The target is sporulation protein YqfC from Halobacteroidaceae, or possibly one domain of it.

Target sequence: MSQDREFIEELKNKFAELFEMPKDTVLDAPRISMVGNMELTLENHRGIIEYTEDQVRIRINSGQVVISGAELIIADLTKQTVNIKGQIIDISFKF

Starting binder, a nanobody numbered sequentially along its chain: EVQLVESGGGVVQPGGSLRLSCVASRIDISSLFMAWYRQTPGNQRDWLATITSKDDIEYADSVKGRFTVSRDNAKNTVYLQMNSLRPEDTALYYCRDILEKYWGQGTLVTVSS

In silico complex, binder last:
């Protein structure tokens, strides 16, 4: 719990650097990889637009990826990659 | 302490309109991604919309075309304009910075005749 709070504060400090990708930037196709139903990595994202313990919503080149579950946390975030841990129940795409 | 305060809820007839406000203090919203949610009793909170720091807006399908988000950085306020309201829009409405884990008390919207 305290590590999660410290990571969220680090995200806030990096917020502009990580989330301000130009809308018309051309990206490679998004790539999702998973370790079971407990860890998901999305490459080539366009930023996060929703983050709760139940749902993470991420922009991609063609729309959104919506990850639903329980106890979801963003474990790592870079300009190219977001890593999500927790109990992943559903992954859906919105075009 | 940083505070986000929702207001503007009330009782309105179907087809009516309301404008909700989310006033922030001790944090500058101009660099934040701000989101609106709503919740009915016994259900999970529903994401409605997110406005980015560059004023790009994503809407949930259920409200697209009826709800509009805007931001007034001079007043440190985010707005949710709700038009063509339906009984299913009755809910407690929340705003938040997308990275915050805590929820405020929200503002209640009741749509009934």

Every structure and every effect on binding described here comes from computation, not from experiment.

Q: What does p.Lys54Phe do in the binder's CDR2?

A: It is predicted to diminish binding sharply. Lys54 rests against the target's Glu20, whereas the variant has no reliable docked arrangement. A positive charge may suit that acidic neighbor better than a ring does. The starting design remains the current lead.

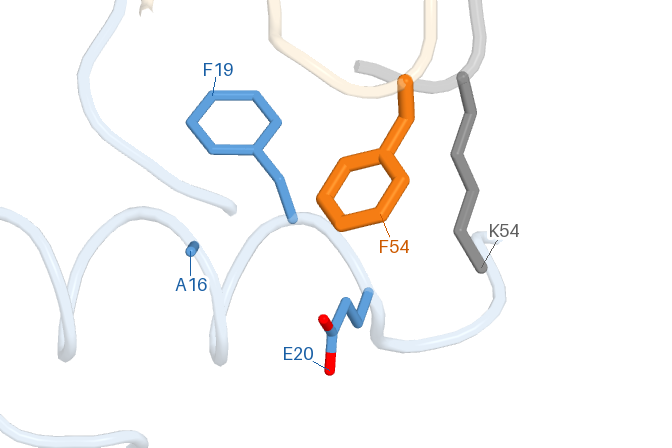
The p.Lys54Phe edit near target Ala16, Phe19 and Glu20, with the old side chain gray, the new one orange and target residues blue. Dashes in these pictures mark polar contacts in a single prediction; the discussion ignores those that don't recur across predictions.

Q: How does the adjacent CDR2 edit p.Ser53Tyr fare?

A: This variant is a far poorer predicted binder. Ser53 only grazes target Glu20, and with tyrosine the complex cannot be modelled convincingly. Added bulk is a possible cause, though so faint a contact explains little.

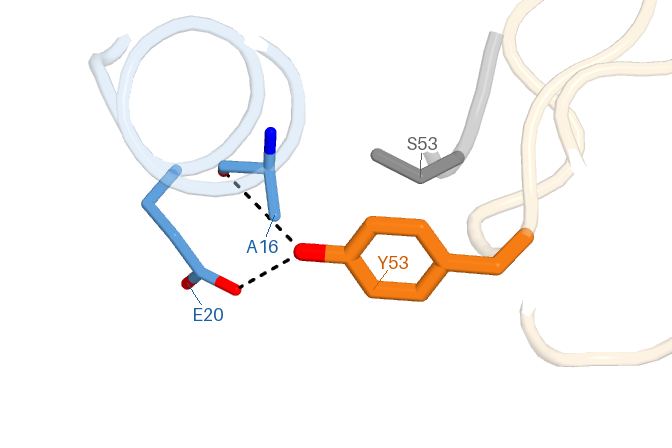
The p.Ser53Tyr edit beside target Ala16 and Glu20.

Q: What follows from p.Thr50Asp, also in CDR2?

A: It is expected to reduce affinity greatly. Thr50 lies against target Ile49 and hydrogen-bonds to its backbone, while the aspartate variant finds no dependable placement. A charged carboxylate is probably ill suited to this hydrophobic strand residue.

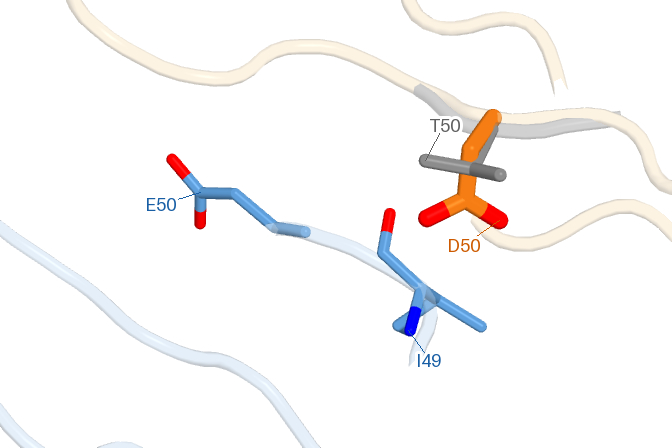
The p.Thr50Asp variant overlaid on the earlier pose, with target Ile49 and Glu50.

Q: What is the effect of p.Asp56Tyr in CDR2?

A: It is computed to be highly unfavorable. Asp56 brushes target Lys23 and Arg59, and tyrosine leaves the docking uncertain. Even at the fringe of the interface, a negative charge may help near these basic residues.

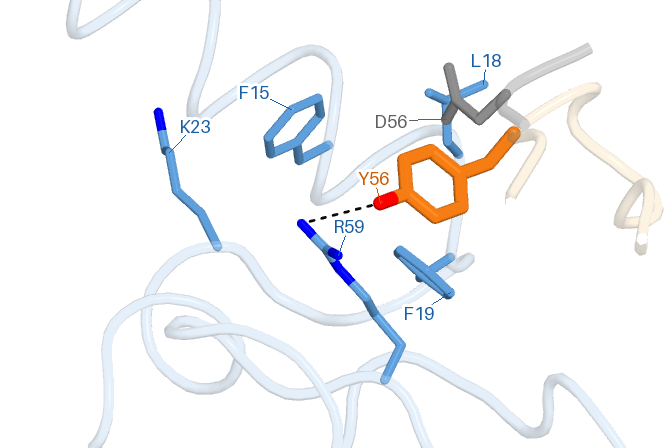
The p.Asp56Tyr edit with target Phe15, Leu18, Phe19, Lys23 and Arg59.

Q: And p.Arg96Thr, in the binder's CDR3?

A: The variant is predicted to bind much worse and has no trustworthy pose. Arg96 makes only glancing contact with target Tyr51 and Thr52, which does not account for so large a loss.

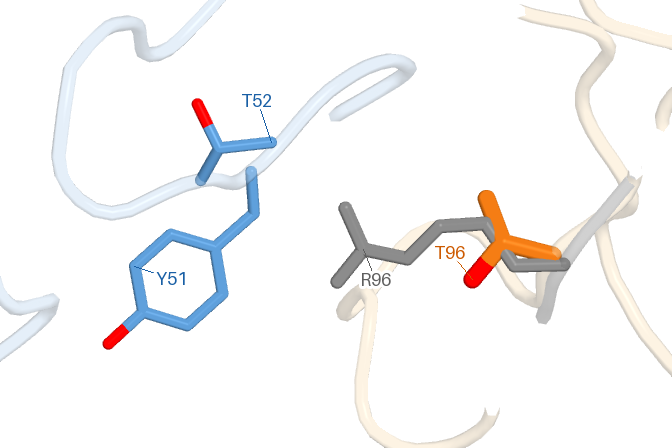
The p.Arg96Thr variant overlaid on the earlier pose, with target Tyr51 and Thr52.

Q: How does p.Asp56Leu compare with the current lead?

A: It is a much poorer predicted binder, again without a settled placement. Like tyrosine, leucine removes the charge near target Lys23 and Arg59, suggesting that the trouble goes beyond the size of a ring.

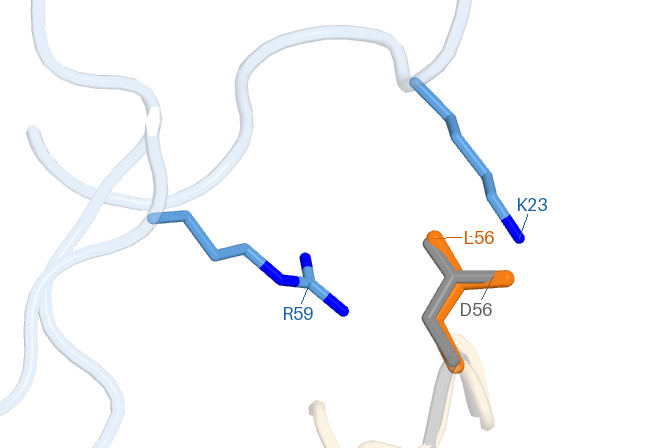
The p.Asp56Leu variant overlaid on the earlier pose, with target Lys23 and Arg59.

Q: What happens with p.Ile98Val in CDR3?

A: It is expected to enhance affinity. Ile98 contacts target Phe15, Ile48 and Ile49; valine keeps the isoleucines and trades Phe15 for Glu50. Binder Phe33 gains contact with target Gly47 and Ile49, and binder Trp47 hydrogen-bonds to the Ile49 backbone, although binder Tyr37 loses its hydrogen bond to Glu50. The shorter side chain may let the nanobody sit closer to this strand. This variant becomes the current lead.

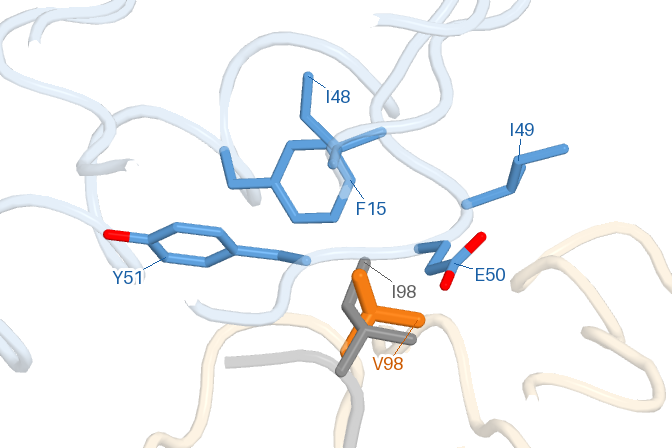
The p.Ile98Val edit with target Phe15, Ile48, Ile49, Glu50 and Tyr51.

Q: What does p.Phe33Asn do in CDR1?

A: It is predicted to boost binding. Phe33 spans target Phe15, Phe19 and Gly47 through Ile49. Asparagine retains Gly47 and Ile48 and adds a hydrogen bond to the Ile48 backbone.

The pose shifts as well. Binder Thr52 and Lys54 now hydrogen-bond to the backbone of target Arg46 and His45, respectively, while binder Tyr37 leaves target Glu50 and Thr52, and Trp47 loses its backbone bond. A small polar residue apparently lets CDR2 engage the exposed backbone of this target loop. The edit is carried forward in the current lead.

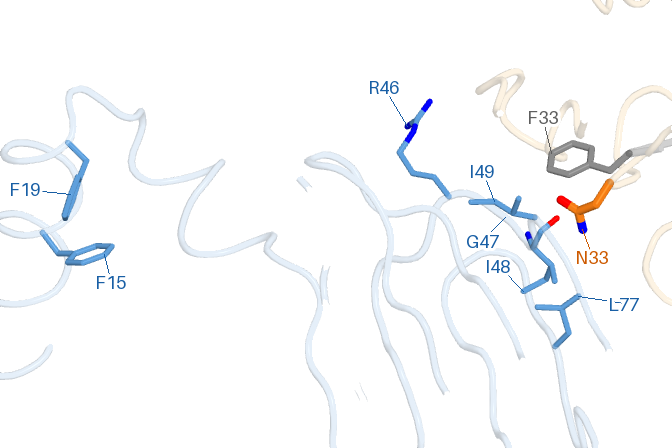
The p.Phe33Asn edit with target Phe15, Phe19, Arg46 through Ile49, and Leu77.

Q: How does p.Leu99Val in CDR3 turn out?

A: It is computed to be strongly unfavorable. Leu99 leans on target Tyr51, and the valine variant cannot be docked with confidence. Leucine's longer reach may matter in this particular design.

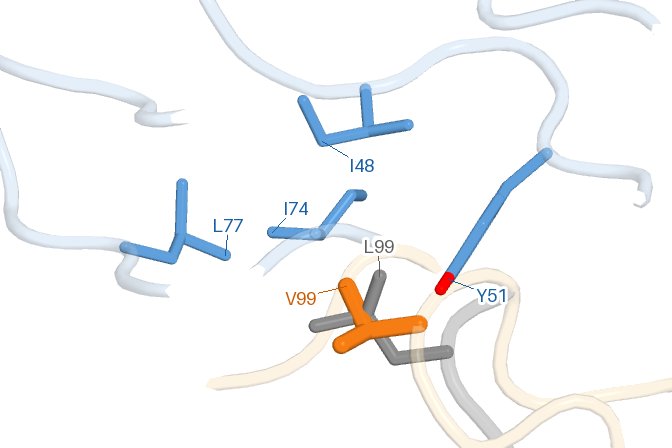
The p.Leu99Val edit with target Ile48, Tyr51, Ile74 and Leu77.

Q: What does p.Asp56Asn do to the current lead?

A: It is expected to reduce affinity substantially. In the shifted pose, Asp56 forms salt bridges with target Arg46 and Arg59, whereas asparagine merely touches Arg59. The nanobody moves, detaching Asn33 from target Gly47 and Ile48 and breaking binder Thr52's bond to Arg46. Because asparagine has nearly the same shape, the missing charge is the likely cause.

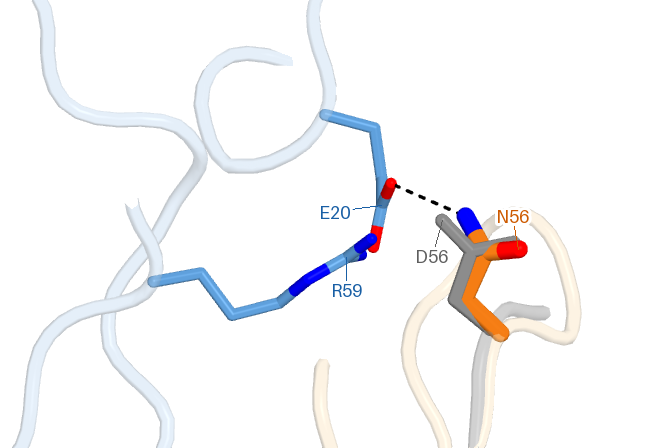
The p.Asp56Asn edit with target Glu20 and Arg59, the old binder superimposed on the new pose.

Q: What about p.Asp56Trp?

A: This variant is predicted to bind far worse. Tryptophan still lies against target Arg46 and Arg59 and also reaches Asn61, but the salt bridges are gone. Broader contact seems unable to replace charge pairing.

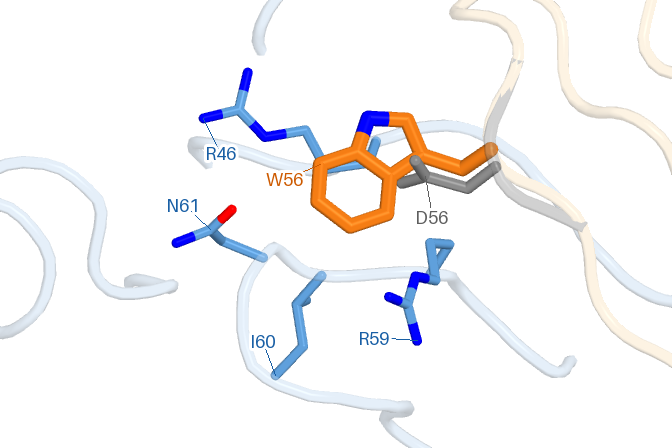
The p.Asp56Trp edit with target Arg46, Arg59, Ile60 and Asn61.

Q: What comes of p.Val98Leu in CDR3?

A: The result is a poorer predicted binder. Val98 now nestles against target Ile48 through Tyr51. Leucine loses Tyr51, although binder Leu99 gains target Ile74 and Leu77. Together with the isoleucine comparison, this suggests a site best filled by a compact side chain.

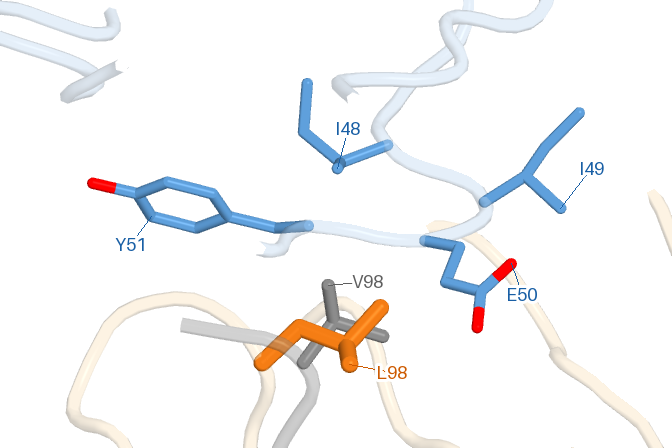
The p.Val98Leu edit with target Ile48, Ile49, Glu50 and Tyr51.

Q: How does p.Asp56Ser perform?

A: It is predicted to diminish binding markedly. Serine offers a hydrogen bond to target Arg59 in place of aspartate's salt bridges. The binder repositions, gaining framework contacts through Tyr37 and Gln44 but losing hold of the target's Arg46 to Ile48 loop. A neutral polar group appears insufficient to anchor it.

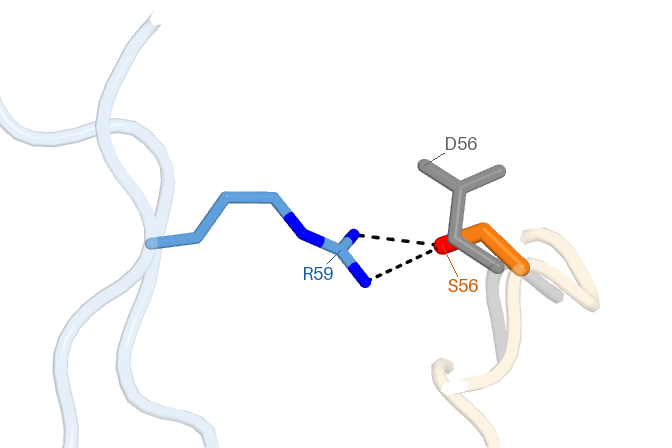
The p.Asp56Ser edit with target Arg59, the old binder superimposed on the new pose.

Q: What is the outcome of p.Thr52Gln in the binder's CDR2?

A: It is computed to be unfavorable. Glutamine preserves threonine's hydrogen bond to the target Arg46 backbone but not its packing against Gly47. Binder Asn33 also loses Gly47 and Ile48, and Lys54 loses its bond to His45. New framework contacts do not compensate, perhaps because the longer side chain holds the target loop away.

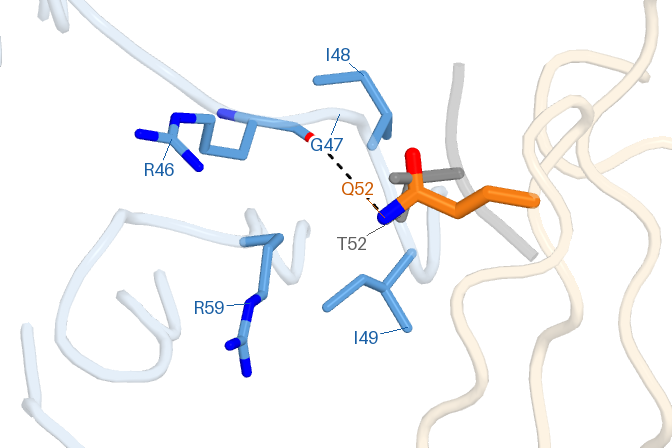
The p.Thr52Gln edit with target Arg46 through Ile49, and Arg59.

Q: Where does p.Asp56Glu stand against the current lead?

A: It is expected to reduce affinity steeply. Glutamate keeps the salt bridge to target Arg59 but loses Arg46. As with serine, the pose changes, and binder Asn33 and Thr52 give up contacts with the target loop. Charge alone thus seems inadequate, and aspartate's shorter length probably places it properly between the arginines.

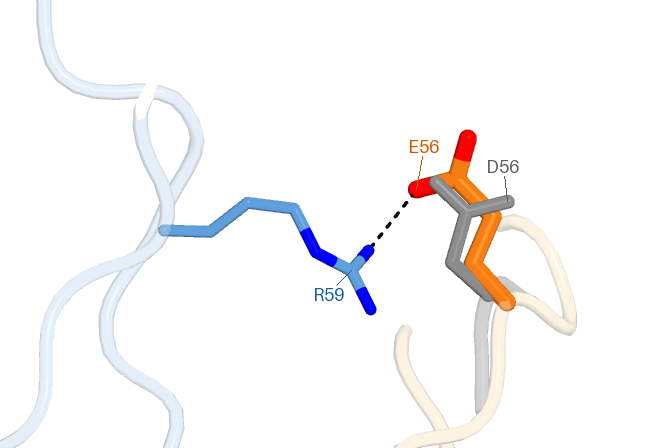
The p.Asp56Glu edit with target Arg59, the old binder superimposed on the new pose.

Q: What does p.Lys54Phe do on the background of Asn33 and Val98?

A: Here it is predicted to bind better. Lys54 hydrogen-bonds to the backbone of target His45 and Lys79 and rests on Arg46. Phenylalanine gives up those side-chain bonds but spreads across His45, Arg46, Gly47 and Lys79, keeping the hydrogen bond from its own backbone to Arg46.

The contrast with the earlier attempt probably reflects the shifted pose. Position 54 then faced acidic Glu20, but now faces a basic patch where a ring can pack without charge repulsion. This variant takes over as the current lead.

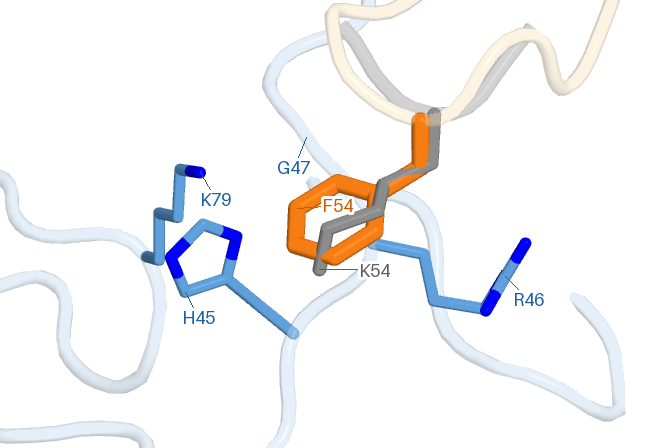
The p.Lys54Phe edit with target His45, Arg46, Gly47 and Lys79.

Q: What does p.Leu99Val do with Phe54 in place?

A: It leaves predicted binding essentially unchanged. Leu99 touches target Ile48, Tyr51 and Leu77. Valine keeps Ile48 and Leu77, while binder Lys101 picks up Tyr51 and Val98 loses Ile49. Phe54 may steady the complex enough to tolerate an edit that was costly before. The current lead keeps its leucine.

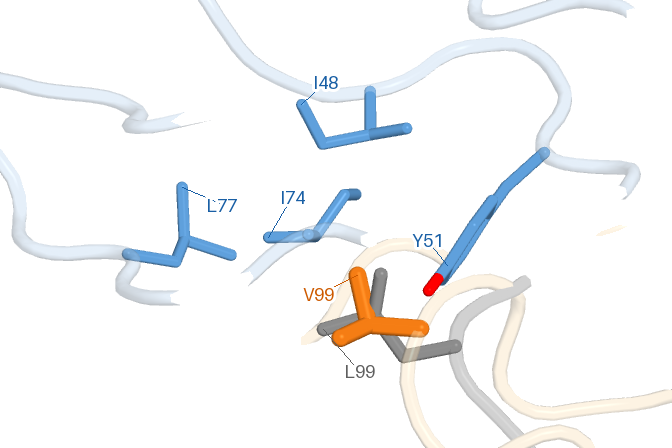
The p.Leu99Val edit with target Ile48, Tyr51, Ile74 and Leu77.

The best design overall combines p.Ile98Val, p.Phe33Asn and p.Lys54Phe. It is a far better predicted binder than the starting nanobody, and its interface is modelled with confidence.

Final sequence: EVQLVESGGGVVQPGGSLRLSCVASRIDISSLNMAWYRQTPGNQRDWLATITSFDDIEYADSVKGRFTVSRDNAKNTVYLQMNSLRPEDTALYYCRDVLEKYWGQGTLVTVSS

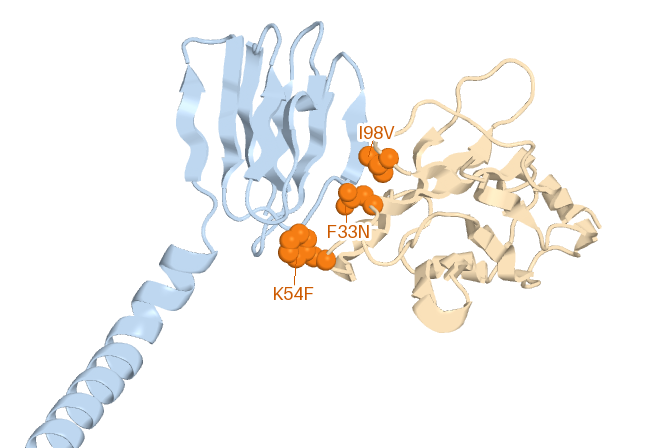
The final complex, with the target pale blue, the binder pale orange and side chains that differ from the start as orange spheres.

The predictions favor a binder that follows the target's backbone from Arg46 to Ile49 with short hydrogen-bonding side chains, here Asn33, Thr50 and Thr52. They favor aspartate specifically at binder position 56, pairing with target Arg46 and Arg59. Once CDR2 lies along that loop, they also favor phenylalanine at 54, over target His45 and Lys79.

Hydrophobic packing completes the modelled interface, with a compact valine at binder position 98 against target Ile48 to Glu50, and leucine at 99 against Ile48, Tyr51 and Leu77. Binder Trp47 covers target Ile49, Glu50 and Arg57, and binder Glu58 engages Arg59 and Gln64, although neither was varied.

The predictions disfavor every tested replacement for binder Asp56, a carboxylate at 50, and larger side chains at 33, 52 and 98. Tyrosine at 53 and threonine at 96 also fare badly, but were tried only in the starting design, and an edit's predicted value can change when the pose does.